Designing a nanobody against UPF0235 protein SMC1_03020

The target is the bacterial UPF0235 protein SMC1_03020: MRISVRVIPGSSRSDVEPGDPWRVHVHARPAEGKANEELLQILSRHFGVARSAVRILRGHASRSKTVEIGLEDTAMAEDTR

The starting nanobody, numbered sequentially along its chain: QVQLVESGGGLVQAGGSLRLSCAASGSILSDYVMGWYRQAPGKQRELVAAIFLHGYTAYADSVKGRFTISRDNAKNTVYLQMNSLKPGDTAVYYCNLRQIIDDDVPSYWGQGTQVTVSS

Co-folded model of the target and the binder:
Amino acid sequence: MRISVRVIPGSSRSDVEPGDPWRVHVHARPAEGKANEELLQILSRHFGVARSAVRILRGHASRSKTVEIGLEDTAMAEDTR
Amino acid sequence: QVQLVESGGGLVQAGGSLRLSCAASGSILSDYVMGWYRQAPGKQRELVAAIFLHGYTAYADSVKGRFTISRDNAKNTVYLQMNSLKPGDTAVYYCNLRQIIDDDVPSYWGQGTQVTVSS
């Protein structure tokens, strides 16, 4: 699943607003260099997936990003035995 | 520890409807995601529908417009309304709950409920 994201930095709270684009509020400011890590943690929490299932595909240095969410991969691996 | 109990499966004619329920009990924390997966014989288990934090929903392309997921937070219960059923929807349907605890996302599964759609 791929979504377009607009990062809202310097927010007093972490929050996720579904839409096109998804608006994701992060505490980190862009100049602090941690906004991407916070974004991935927020999205992995919102979708209930492992952190490794959330990846930035485009816009690593931009507030406007394309993000991939792996909804089918990580939850199923433990049952394949 | 969380326990999930599915109900509402059964045999139905093509074009018919069923409503699945999944009740969660046990040590349920405030932030969790619930969904439905299905597995037909000889196939991999696939996502059918999920309801995320803040009420956002996602569906498999094969069920969009026919299936609706909903949640009753007061009862920790998720529902799957299945309309316009097709023989290809025949599978065991599993309820899933993912509990979000800081950096950990433990996953819980129900035992499954059989849905059989006859032509």
């Amino acid at each position: 699943m791929r979504i377009s994201v607009r990062v809202i930095p310097g927010s007093s709270r972490s929050d996720v607003e579904p839409g096109d684009p998804w608006r994701v509020h992060v505490h980190a400011r862009p100049a602090e260099g941690k906004a991407n890590e916070e974004l991935l943690q927020i999205l992995s929490r919102h979708f209930g997936v492992a952190r490794s299932a959330v990846r930035i595909l485009r816009g690593h240095a931009s507030r406007s990003k394309t993000v991939e969410i792996g909804l089918e991969d990580t939850a199923m691996a433990e049952d394949t035995r | 520890q969380v326990q999930l109990v599915e109900s509402g499966g059964g045999l139905v004619q093509a074009g018919g409807s069923l409503r699945l329920s999944c009740a969660a009990s046990g040590s349920i924390l405030s932030d969790y995601v619930m969904g439905w997966y299905r597995q037909a014989p000889g196939k991999q288990r696939e996502l059918v529908a999920a309801i995320f934090l803040h009420g956002y929903t996602a569906y498999a392309d094969s069920v969009k417009g026919r299936f609706t997921i909903s949640r009753d937070n007061a009862k920790n219960t998720v529902y799957l309304q299945m309309n316009s059923l097709k023989p290809g929807d025949t599978a065991v349907y599993y309820c899933n709950l993912r509990q979000i605890i800081d950096d950990d996302v433990p996953s819980y599964w129900g035992q499954g409920t059989q849905v059989t759609v006859s032509s």

All structures and binding outcomes here are predicted by computation, not measured.

1. What happens when the binder's CDR2 changes from phenylalanine 52 to tyrosine and leucine 53 to isoleucine? Result: The mutant is a poorer predicted binder than the starting design. Phe52 packs against the target's His46, Phe47 and Leu71, while Leu53 only grazes target Arg45 and His46. A hydroxyl may suit that largely nonpolar patch poorly, but the mutant has no reliable pose to show it.

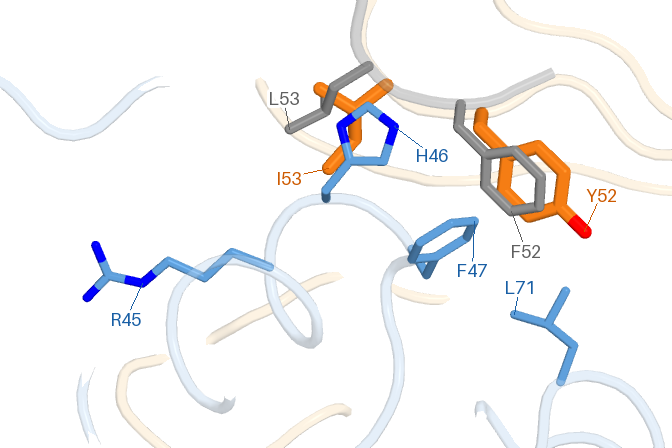
Phenylalanine 52 to tyrosine and leucine 53 to isoleucine near target Arg45, His46, Phe47 and Leu71, with old side chains gray, new ones orange and target residues blue. Each close-up shows one of several predicted models, with close polar atoms joined by dashes; the discussion ignores those that don't recur across predictions.

2. What about valine 33 to histidine in CDR1, with leucine 53 to tryptophan? Result: The calculation disfavors the pair. Val33 rests on target Gly48, where the lack of a side chain allows a close approach. Both replacements add bulk and could crowd the interface, though no dependable placement emerges.

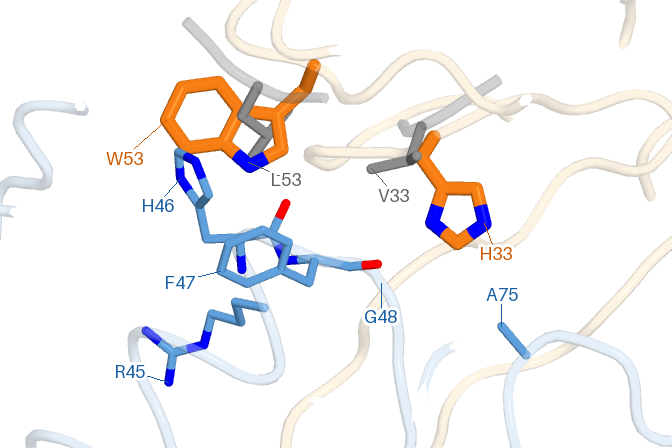
Valine 33 to histidine and leucine 53 to tryptophan near target Arg45, His46 and Gly48.

3. How does leucine 53 to valine fare alongside isoleucine 100 to threonine in CDR3? Result: This mutant is predicted to bind worse, so the starting sequence remains the working design. Ile100 lies against target Arg45 and Gly48, and threonine would put a polar group into that contact. With two changes and an uncertain pose, the cause stays open.

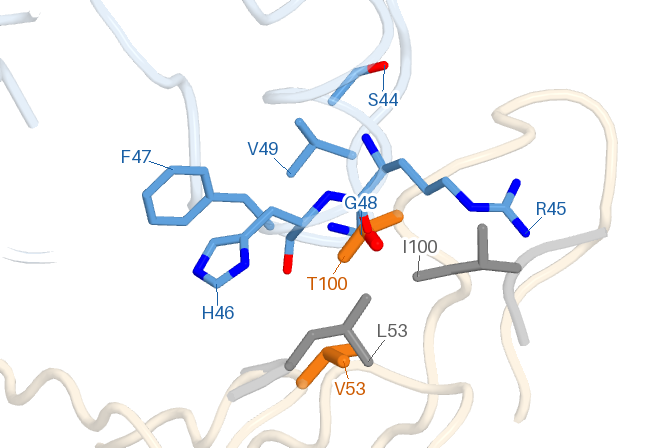
Leucine 53 to valine and isoleucine 100 to threonine, overlaid on the earlier pose near target Arg45, His46 and Gly48.

4. What follows from histidine 54 to serine in CDR2 and aspartate 102 to glycine in CDR3? Result: The pair is predicted to strengthen binding and enters the working design. His54 simply packs on target His46. Ser54 keeps that contact, reaches target Pro18, and hydrogen-bonds to His46 through both backbone and side chain, suggesting that a small polar residue fits more closely. Position 102 goes from brushing target Arg45 to no lasting contact, and binder Trp109 leaves target Met76.

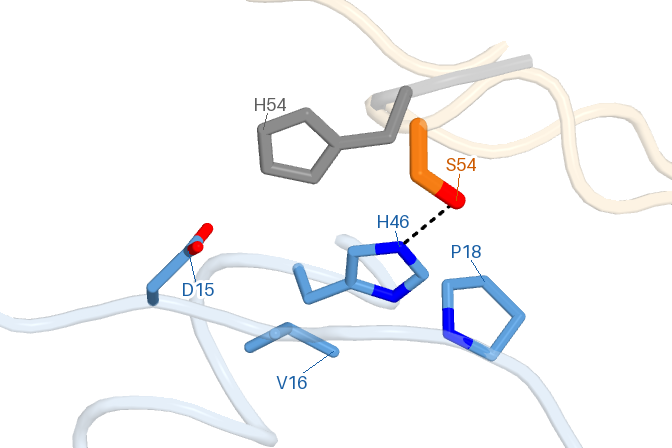
Histidine 54 to serine near target Val16, Pro18 and His46.

5. What is the effect of alanine 58 to phenylalanine in CDR2 and proline 106 to phenylalanine in CDR3? Result: The mutant is a better predicted binder, and both replacements are kept. Position 58 touches target Met1 before and after, and a ring may cover that nonpolar side chain more fully. Position 106 has no stable contact in either form. The pose also shifts, and binder Val105 leaves target Gly48, so the gain is hard to assign.

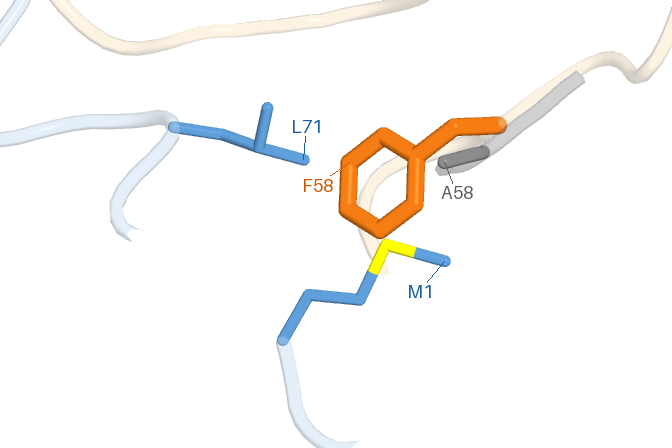
Alanine 58 to phenylalanine near target Met1 and Leu71.

6. How does the binder respond to phenylalanine 52 to histidine and leucine 53 to arginine? Result: Predicted binding weakens sharply. In the working design, Phe52 still covers target His46, Phe47 and Leu71, and Leu53 now packs on target Arg45 and His46, with a backbone-to-backbone hydrogen bond to the latter. The mutant cannot be placed reliably. Plausibly histidine is too polar for the patch, and arginine is repelled by the target's Arg45.

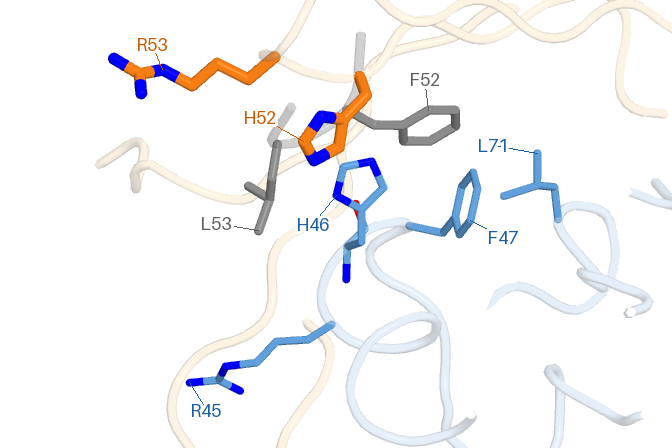
Phenylalanine 52 to histidine and leucine 53 to arginine near target Arg45, His46, Phe47 and Leu71.

7. What do serine 54 to arginine and phenylalanine 106 to methionine do? Result: The calculation strongly disfavors them. Arg54 keeps none of serine's packing on target Pro18 and His46, nor its hydrogen bonds, probably because a long side chain cannot settle in so close. Neither residue at 106 holds a contact, and binder Val105 returns to target Gly48.

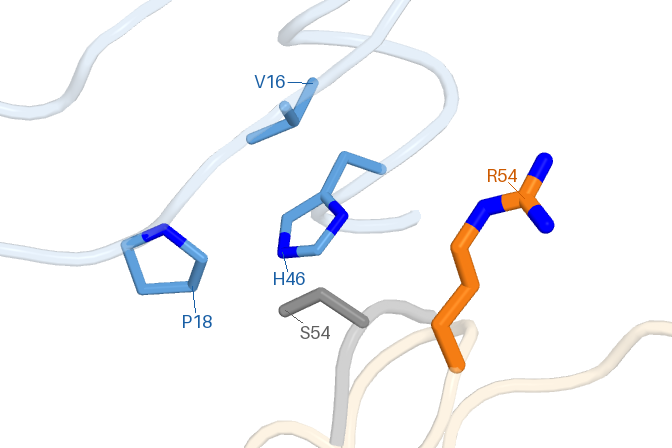
Serine 54 to arginine near target Val16, Pro18 and His46.

8. What comes of tyrosine 56 to arginine in CDR2 and valine 105 to proline in CDR3? Result: The mutant is a much poorer predicted binder. Tyr56 lies on the target's Met1, Pro18 and Trp22, a nonpolar surface suited to a ring, and Val105 touches target Val49 and Ala50. Arginine brings charge to the first site and proline may distort CDR3, but no trustworthy pose separates these explanations.

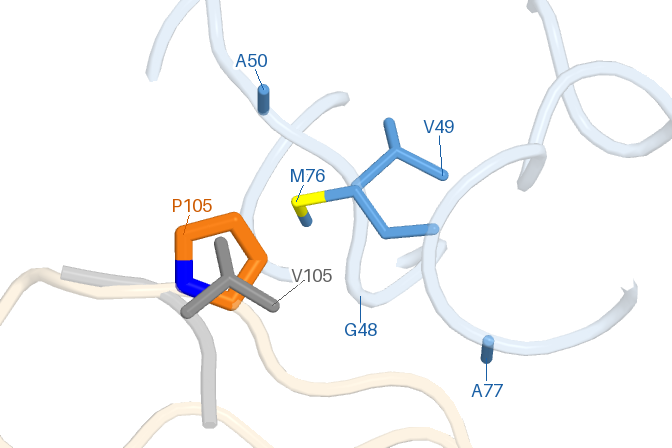
Valine 105 to proline near target Gly48, Val49 and Ala50.

9. Where do phenylalanine 52 to asparagine and tyrosine 56 to valine lead? Result: The pair is predicted to be severely damaging. It removes the rings covering target His46, Phe47 and Leu71 and neighboring Met1, Pro18 and Trp22. Smaller side chains presumably leave both patches underfilled, although the mutant's position is unresolved.

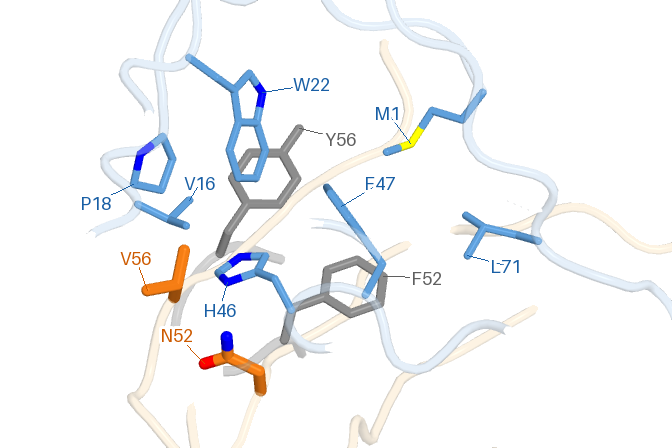
Phenylalanine 52 to asparagine and tyrosine 56 to valine near target Met1, Pro18, Trp22, His46, Phe47 and Leu71.

10. What if phenylalanine 52 to tyrosine comes with leucine 53 to threonine? Result: This mutant is predicted to bind worse than the working design. Tyr52 keeps target His46 and Phe47 but loses Leu71. Thr53 only skims His46, giving up leucine's packing and backbone hydrogen bond. Binder Val33 gains target Phe47, but hydrogen bonds from binder Tyr37 to target Leu71 and from the Ser54 backbone to His46 disappear. The added hydroxyl and shorter side chain may together unsettle CDR2.

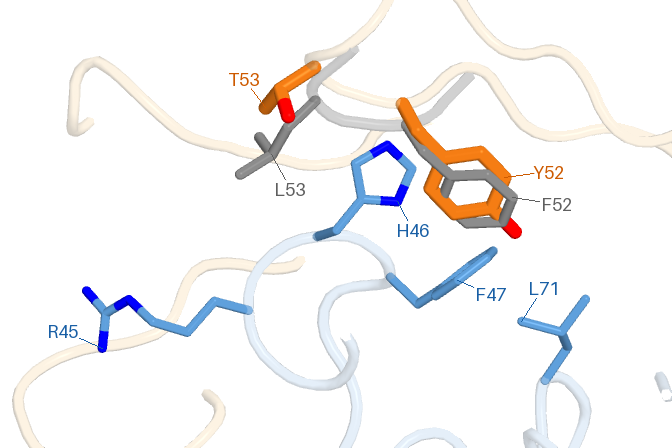
Phenylalanine 52 to tyrosine and leucine 53 to threonine near target Arg45, His46, Phe47 and Leu71.

11. How do aspartate 31 to tyrosine in CDR1 and isoleucine 100 to valine compare with the working design? Result: They are predicted to strengthen binding greatly, and both are adopted. Ile100 by now touches only target Arg45, whereas Val100 packs on Ser44, Arg45 and Gly48. A smaller, still nonpolar side chain may nestle better against this helix end. Position 31 holds no contact either way, Asp31 having already lost its initial salt bridge to target Arg45. Binder Tyr37 trades its hydrogen bond to target Leu71 for one to Thr74 and packs on Ala75. Binder Phe106 reaches target Thr80, while Val105 leaves target Val49.

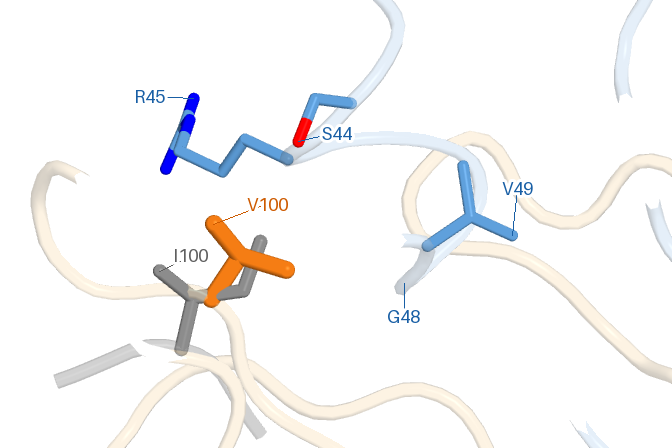
Isoleucine 100 to valine near target Ser44, Arg45 and Gly48.

12. What happens with tyrosine 31 to aspartate, a reversal, plus threonine 57 to leucine in CDR2? Result: The calculation favors this mutant, which becomes the working design. Neither position touches the target consistently, before or after, so their contacts do not explain the gain. Elsewhere, hydrogen bonds form from the binder's Arg45 to the backbone of target Ala75, and from the binder's Trp109 backbone to target Asp79. Tyr31 appears dispensable.

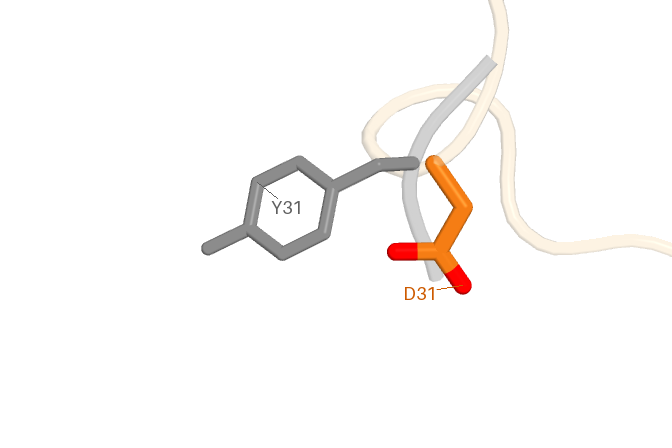
Tyrosine 31 to aspartate, with no target residue near enough to draw.

13. How do tyrosine 56 to leucine and glycine 102 to alanine fare? Result: The mutant is predicted to bind far worse. Leu56 retains target Pro18 and Trp22 but misses Met1, and binder Leu47 loses target Leu71. Nonpolar character alone may not replace the ring's reach. Position 102 stays out of contact, though alanine could restrict the loop.

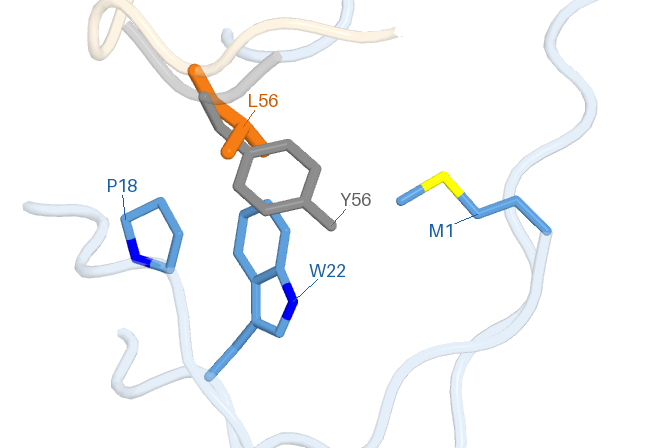
Tyrosine 56 to leucine near target Met1, Pro18 and Trp22.

14. What about leucine 53 to tryptophan together with tyrosine 56 to isoleucine? Result: The pair is heavily disfavored by the calculation. Ile56 also holds target Pro18 and Trp22 without Met1. Trp53, perhaps too bulky, only grazes target His46 and loses leucine's packing and backbone hydrogen bond. Binder Asp31 regains its salt bridge to target Arg45, but Val33 leaves target Gly48 and Trp109 loses a backbone hydrogen bond to target Arg81.

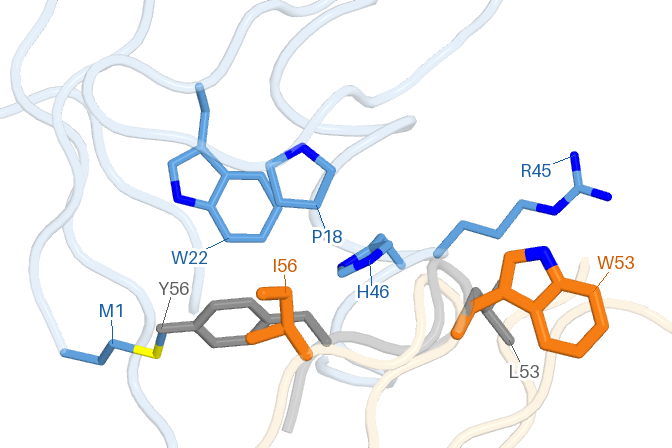
Leucine 53 to tryptophan and tyrosine 56 to isoleucine near target Met1, Pro18, Trp22, Arg45 and His46.

15. What follows from arginine 98 to glutamine and glycine 102 to tyrosine, both in CDR3? Result: Predicted binding is much weaker. Arg98 hydrogen-bonds to the backbone of target Gly48 and packs on Gly48 and Thr74. Gln98 instead bonds to the backbone of target Glu72, and Tyr102 finds no steady partner. The pose shifts, giving CDR2 new contacts but costing others, including binder Tyr37's hydrogen bond to target Thr74. Arginine's length and charge may help hold the binder in register.

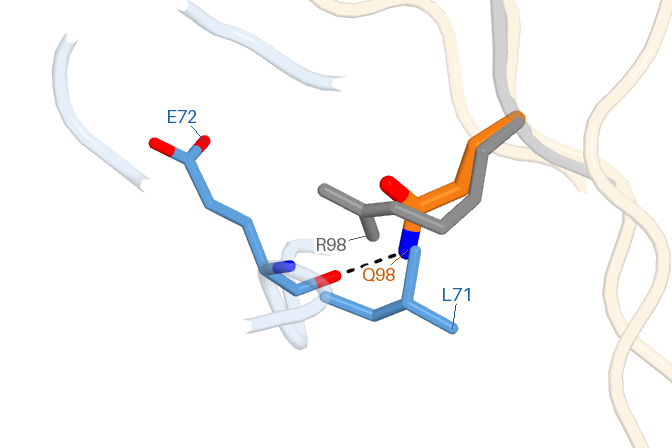
Arginine 98 to glutamine near target Leu71 and Glu72, with the old binder overlaid on the new pose.

16. What is the effect of arginine 98 to aspartate and valine 105 to tryptophan? Result: The combination is predicted to be highly damaging. Aspartate is short and cannot donate arginine's hydrogen bond to the target's Gly48 backbone, while tryptophan adds bulk where Val105 meets target Ala50. Either could matter, as the mutant lacks a credible pose.

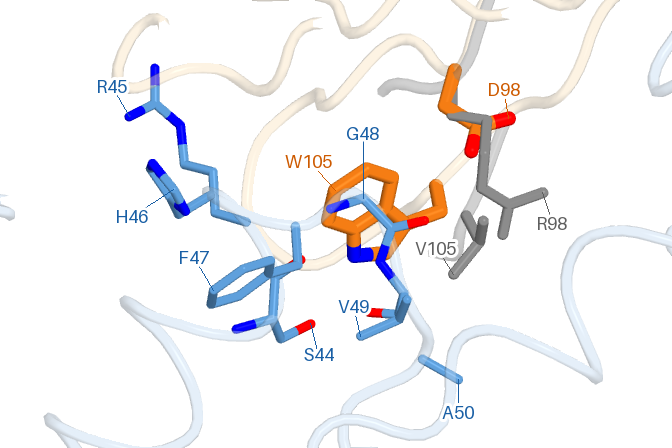
Arginine 98 to aspartate and valine 105 to tryptophan, overlaid on the earlier pose near target Gly48, Val49 and Ala50.

The best design is mutant 12, a far better predicted binder than the start, with a confidently modelled interface. It carries Ser54, Leu57, Phe58, Val100, Gly102 and Phe106, with Asp31 restored: QVQLVESGGGLVQAGGSLRLSCAASGSILSDYVMGWYRQAPGKQRELVAAIFLSGYLFYADSVKGRFTISRDNAKNTVYLQMNSLKPGDTAVYYCNLRQVIGDDVFSYWGQGTQVTVSS

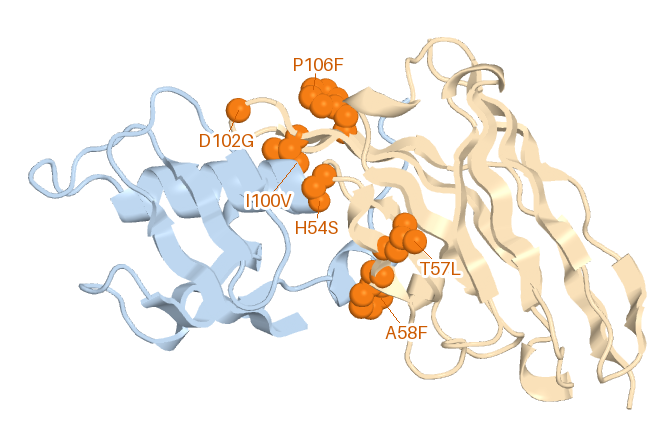
The final complex, with the target pale blue, the binder pale orange and side chains that differ from the start as orange spheres.

What does this target want from a binder? Because replacements come in pairs, individual preferences are inferred. In CDR2, the predictions favor phenylalanine at 52 on target His46, Phe47 and Leu71, leucine at 53 on target Arg45 and His46, a small hydrogen-bonding serine at 54, and tyrosine at 56 spanning target Met1, Pro18 and Trp22. Phe58 ends up on target Leu71. Around target Gly48, they favor compact valines at 33 and 100 and a long hydrogen-bond donor, arginine, at 98.

Supporting contacts come from binder Tyr37 on target Thr74 and Ala75, a salt bridge from binder Asp103 to target Arg51, and binder residues 106 to 109 along the target's tail. The predictions argue against polar groups at 52 or 100, resizing or rebranching Leu53, long side chains at 54, losing the ring at 56 and shortening Arg98. They also favor keeping valine at 105 and glycine at 102, although the glycine makes no steady contact.